Fitting a minibinder to an ArsR/SmtB family regulator

The chemical problem here is to cover a surface rich in phenylalanine and leucine while accommodating the charged and polar side chains beside them. The target is a metalloregulator ArsR/SmtB family transcription factor from Acidobacteriota, and the binder has 94 residues. All structures and outcomes are computed predictions, with no binding measurements behind them.

Target sequence: MGDSMDARLLGRELNKFFKALSDETRRNILQILERGEHSVGEIVSNFGLAQPTISRHLSVLKEANLVIDERRGQQVIYSLNPEAMAHSAKRFFGEFSHFNGKLA

Starting binder: DRLAEAAIEILDRNSSVSTIIGLVAFFGLLKKVGASRYIRALRENRDSIESPEDIRDFFKDNFGDDLDELDISDDELEDFAEVAYEIFKRLVNQ

Predicted structure:
Amino acid sequence: MGDSMDARLLGRELNKFFKALSDETRRNILQILERGEHSVGEIVSNFGLAQPTISRHLSVLKEANLVIDERRGQQVIYSLNPEAMAHSAKRFFGEFSHFNGKLA
Amino acid sequence: DRLAEAAIEILDRNSSVSTIIGLVAFFGLLKKVGASRYIRALRENRDSIESPEDIRDFFKDNFGDDLDELDISDDELEDFAEVAYEIFKRLVNQ
């Protein structure tokens, strides 16, 4: 029971990581943020997408712990969470056989 | 095992967004096509793979449709190729 619950919780976290990085727009947002923190408006200016669409992508990245948001007045500023990103990547690839069933 | 260890070693040296994207693409393709087929194809072509460009061309030629289904852009294919070549060197050379 405990092992099954722990494995299921790990699978959900690894799913969030993989799903967050499975979209080209979200990958491009991360590349932008690697160069420095940005407001939502600044991020939007890099795409031909509406602001609500970009905000939804940012929420997915935040749920996966890949970005951090900070309120500054009426603006929300986004930046990378590089330690969490590296940690999540190492866990995902280190546990890939359990997540995927097996590696040959 | 060996692939997971290779990925962790790569991340220990370079945990940039580009490297992580390359690794996600590599393991995403591996999940899609199956590890046995993926690794065997690499080993059977090891003498013709001497650069990241060679491995990029190999994957486009053999798994191009699968790469398209994963929505991998041309720039990301370069990130993929660098990572794939590093993993390939570790699998072939030890």

Substitutions are always in the binder, and each variant is compared with the parent sequence, meaning the best design so far.

The first variant has threonine in place of Arg2, in a loop, and leucine in place of Ala25, in helix 2. Neither old residue contacts the target consistently. This variant should bind more tightly, by prediction, and becomes the parent sequence. Thr2 makes no lasting contact and Leu25 only grazes target Arg27, so the contacts don't explain the gain, and neither substitution can be credited alone.

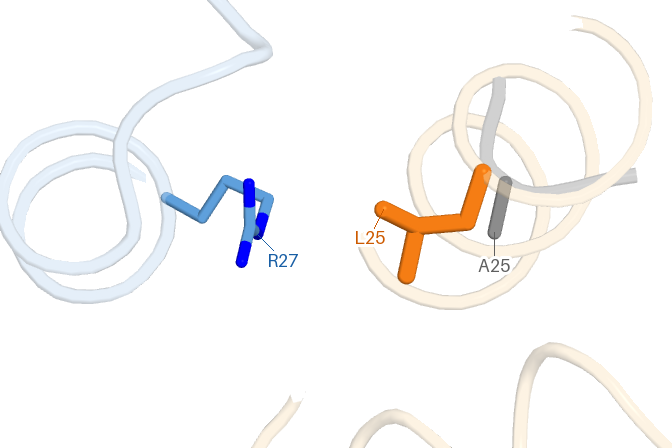
Leucine in place of Ala25 near target Arg27, with the old side chain gray, the new one orange and the target's residues blue. The close-ups each come from a single predicted structure, whose polar contacts are dashed; the text goes by what most predictions agree on, which may be fewer bonds.

In helix 2, aspartate goes in place of Ser18, which brushes target Gln31, and tyrosine in place of Ile21, which rests on target Arg27 and Gln31. The pair yields a far looser predicted binder and is dropped. Asp18 hydrogen-bonds to Gln31 and Tyr21 meets target Leu21 and Arg27, but the binder shifts, and its Val17, Ile20 and Val24 each lose a hydrophobic contact. That disruption probably outweighs the new bond.

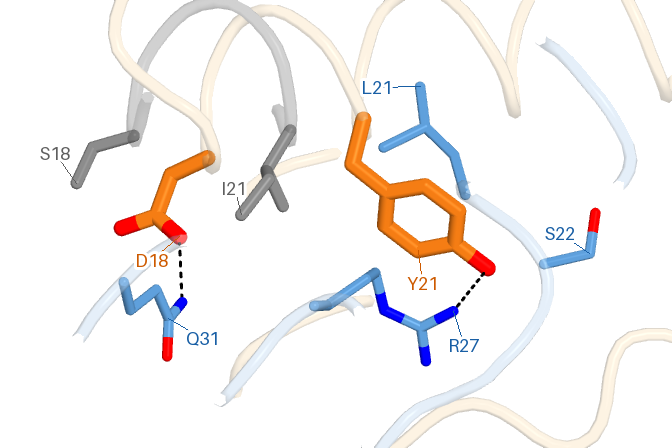
Aspartate in place of Ser18 and tyrosine in place of Ile21, with target Leu21, Arg27 and Gln31.

Valine in place of Ile8 shortens a helix 1 residue lying against target Lys90. Predicted affinity holds steady, and isoleucine stays. Val8 just reaches target Lys90 and Gly94, suggesting that close packing here matters little.

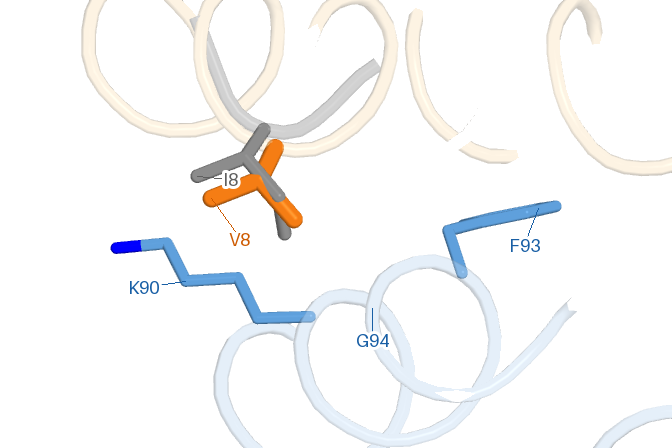
Valine in place of Ile8, with target Lys90, Phe93 and Gly94.

Aspartate in place of Ser15 adds charge to a loop position that grazes target Ala86. The change is neutral for modelled binding and is not kept. Asp15 sits more fully against Ala86, apparently to no net benefit.

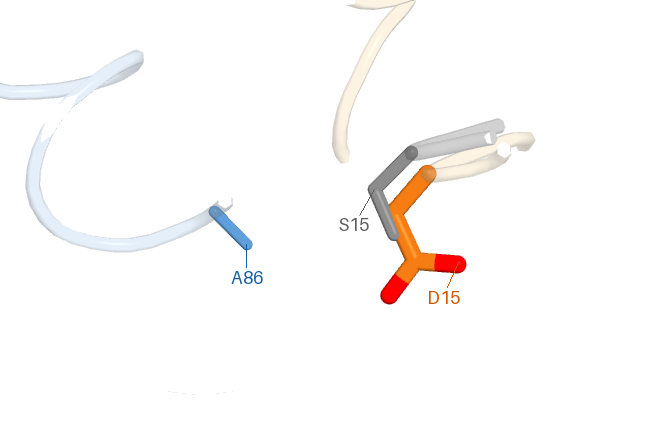
Aspartate in place of Ser15, beside target Ala86.

Valine in place of Leu23 alters a helix 2 contact with target Phe93. Following this substitution, the design is predicted to bind far more weakly, so leucine stays. Val23 still touches the ring, but the binder moves and loses packing on target Ala89 and Lys90. Leucine's longer reach, or its greater preference for helices, may keep the neighboring residues seated.

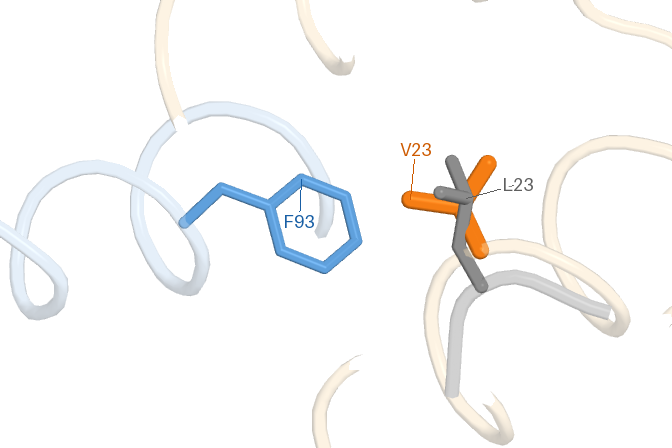
Valine in place of Leu23, beside target Phe93.

Tryptophan in place of Val24 enlarges the helix 2 residue facing target Phe17, Phe18 and Leu21. This variant is expected to bind more tightly and becomes the parent sequence. Trp24 spans target Phe18, Leu21, Ser22 and Phe92. Its broad ring probably fills this largely nonpolar patch better, even though binder Ala7 and Leu11 lose contact with target Phe93.

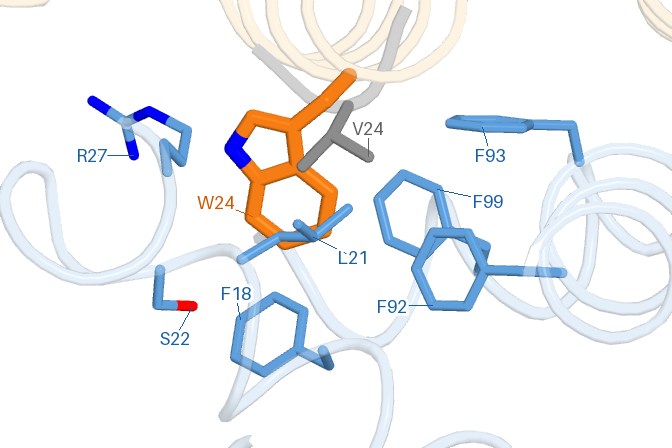
Tryptophan in place of Val24, with target Phe18, Leu21, Ser22 and Phe92.

Asparagine in place of Asp79 removes the charge from a helix 5 residue hydrogen-bonded to target Gln31. It yields a predicted equivalent of the parent sequence and is set aside. Asn79 only skims Gln31, so the bond seems dispensable.

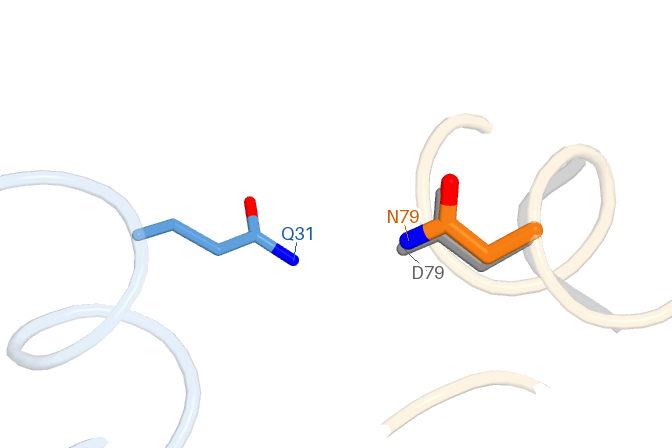
Asparagine in place of Asp79, beside target Gln31.

Asparagine in place of Ser73 lengthens a loop residue in faint contact with target Glu24. Computed affinity is about the same, and serine remains. Asn73 brushes target Glu24 and Asn28, probably too lightly to matter.

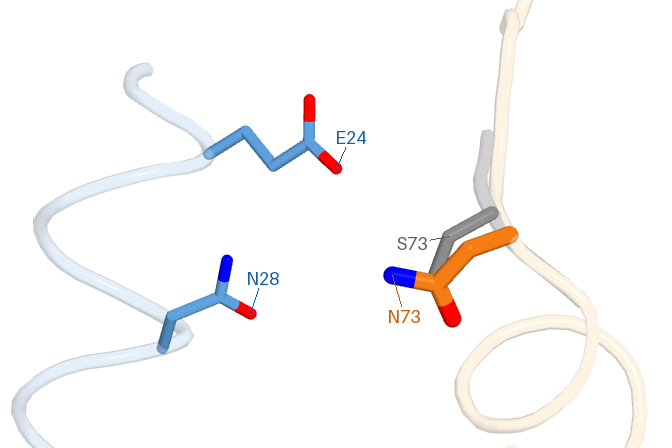
Asparagine in place of Ser73, with target Glu24 and Asn28.

Tryptophan in place of Lys31 changes a helix 2 residue resting on target Asn100. The change is predicted to be neutral and is not adopted. Trp31 keeps that contact and adds target Phe96, so extra contact alone appears insufficient.

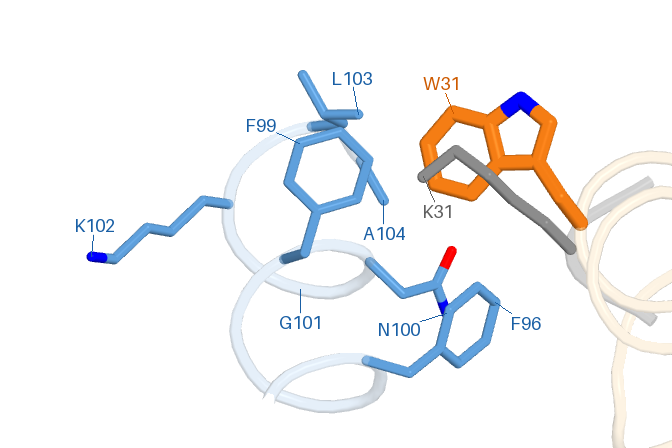
Tryptophan in place of Lys31, with target Phe96, Phe99 and Asn100.

Leucine goes in place of Val17, a helix 2 residue that sits among target Leu30, Gln31, Glu34, Leu80 and Met85 and hydrogen-bonds through its backbone to Glu34. Following this substitution, modelled binding is weaker, and valine stays. Leu17 loses both that bond and the Leu80 contact, suggesting that the longer side chain keeps the backbone from settling close.

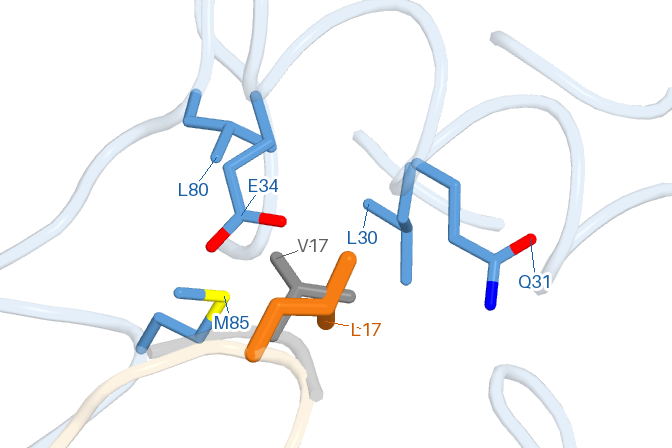
Leucine in place of Val17, with target Leu30, Gln31, Glu34, Leu80 and Met85.

Another helix 2 variant has tyrosine in place of Trp24, which touches target Phe18, Leu21, Ser22 and Phe92, and tryptophan in place of Phe27, which touches target Phe93 and Phe96. It is expected to bind about as well as the parent sequence, which is retained. Tyr24 loses Phe92 but hydrogen-bonds to the backbone of Phe18 and Ser22, while Trp27 trades Phe96 for target Ser97. Both positions may accept other aromatics, though opposing effects could be cancelling.

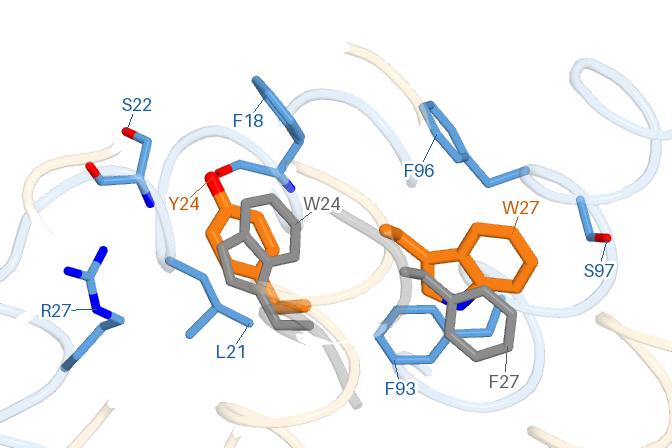
Tyrosine in place of Trp24 and tryptophan in place of Phe27, with target Phe18, Ser22, Phe93 and Ser97.

Leucine in place of Lys31 again changes the residue against target Asn100. It yields a tighter predicted binder and joins the parent sequence. Leu31 lies on target Phe96, and the binder repositions, bringing its Ala7 and Leu11 back onto target Phe93. Since tryptophan also reaches Phe96 without benefit, the gain probably reflects the seating that the smaller leucine allows.

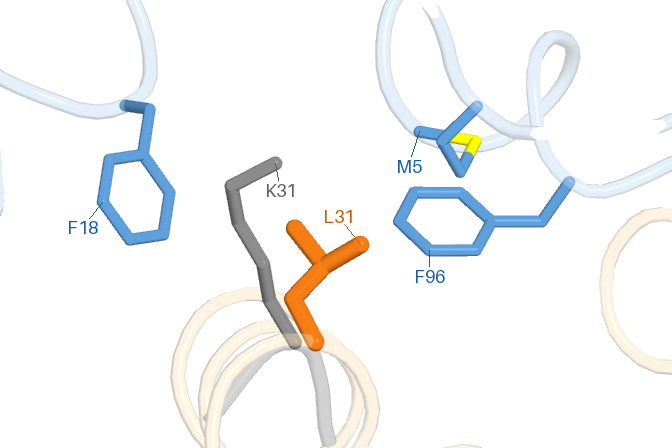
Leucine in place of Lys31, with the old binder overlaid on the new pose, near target Met5, Phe18 and Phe96.

Asparagine in place of Ala4 puts an amide where helix 1 meets target Gly94, Phe96 and Ser97. Predicted affinity declines, so alanine stays. Asn4 hydrogen-bonds to the backbone of Gly94 and Phe96, but packing is lost here and elsewhere, including binder Leu11 on target Phe93. A small side chain may allow a closer fit.

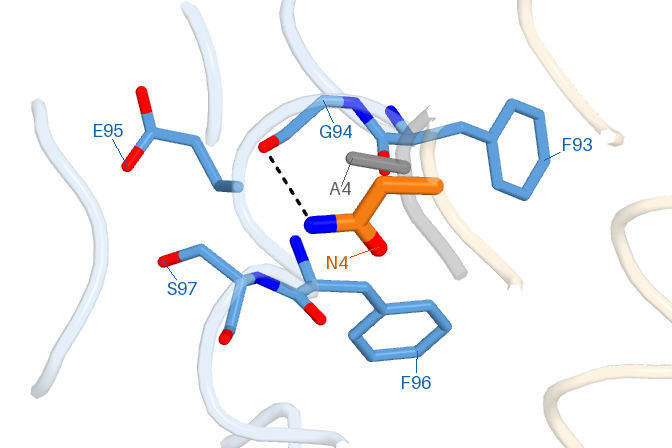
Asparagine in place of Ala4, with target Gly94, Phe96 and Ser97.

Glutamate in place of Phe27 replaces the ring contacting target Phe93 and Phe96. The change hurts computed binding and is dropped. Glu27 still reaches both, but holding a carboxylate against nonpolar rings likely costs favorable interactions with water. Binder Ala7 and Leu11 also leave Phe93.

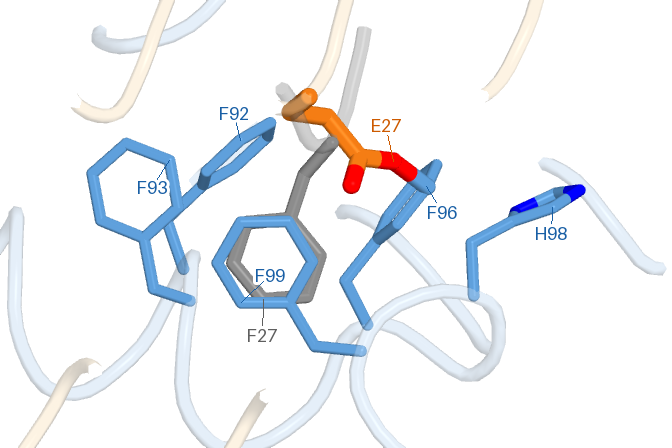
Glutamate in place of Phe27, with target Phe93 and Phe96.

Leucine goes in place of Ile20, which contacts target Phe17, Met85 and Ala89 from helix 2, and also in place of Arg43 in helix 3, which touches target Leu103 and hydrogen-bonds to the backbone of target Lys102. Following both substitutions, the design is predicted to bind more weakly, and neither is kept. The binder shifts, Leu20 exchanges Ala89 for target Leu21, and Leu43 has no lasting contact. Either substitution could be responsible.

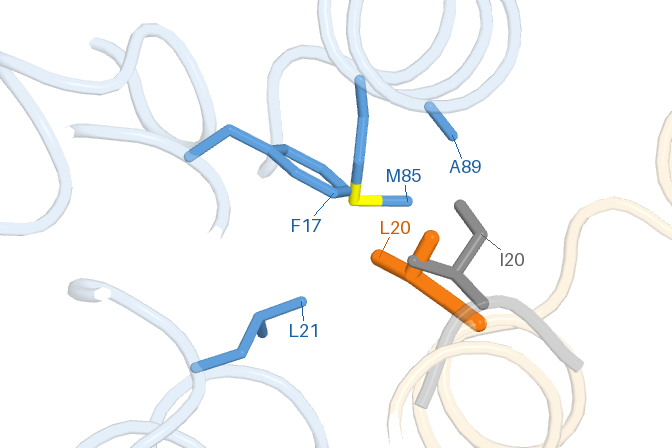
Leucine in place of Ile20, with target Phe17, Leu21, Met85 and Ala89.

Glutamate in place of both Phe27 and Leu31 changes two residues that together cover target Phe93 and Phe96. This variant is expected to bind less tightly and is discarded. In a shifted pose, Glu27 touches target Phe93 and Phe99, while Glu31 has no steady partner. Charge probably suits this patch poorly, but Glu27 is already unfavorable alone, so Glu31's share is unclear.

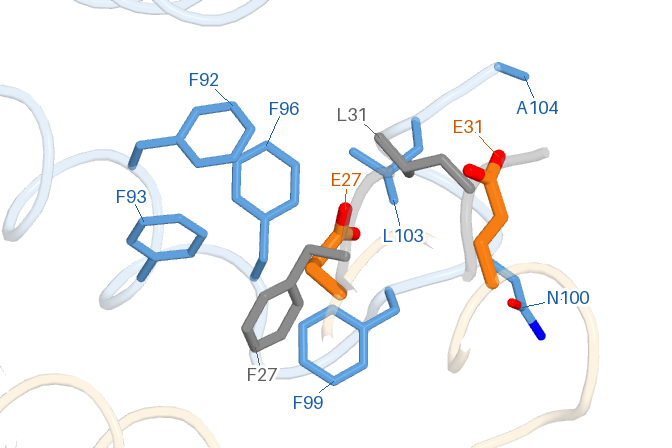
Glutamate in place of Phe27 and Leu31, with target Phe93, Phe96 and Phe99.

The best design carries Thr2, Trp24, Leu25 and Leu31. It is predicted to bind far better than the starting binder, with a confidently modelled interface.

Final binder: DTLAEAAIEILDRNSSVSTIIGLWLFFGLLLKVGASRYIRALRENRDSIESPEDIRDFFKDNFGDDLDELDISDDELEDFAEVAYEIFKRLVNQ

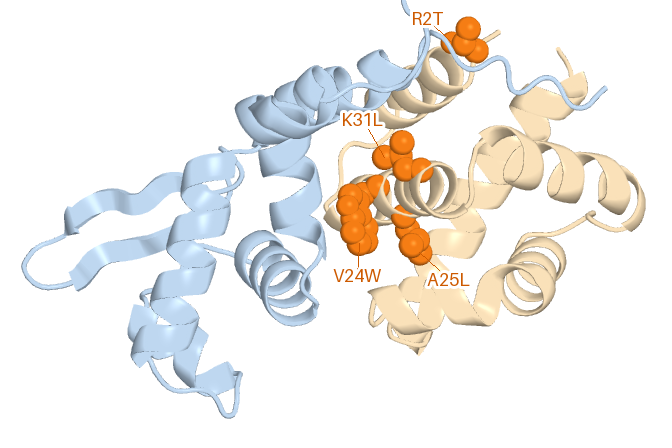
The final complex, with the target pale blue, the binder pale orange and the substituted side chains as orange spheres.

The predictions favor a closely fitted hydrophobic face on binder helix 2: compact valine at 17, leucine at 23, a large aromatic at 24, an aromatic at 27 and leucine at 31. Helix 1 supports it with a small Ala4, Leu11 against target Phe93, and a salt bridge from Asp12 to target Lys90. Helices 3 and 5 gather around target Leu103. Binder Ile20, Ile21 and Arg43 are sensible to retain, although each is changed only as part of a pair.

The predictions disfavor glutamate against the target's phenylalanines, a shorter side chain at 23 and a longer one at 17. They also argue against gaining hydrogen bonds at the expense of packing, and the polar substitutions at binder positions 15, 73 and 79 make little difference.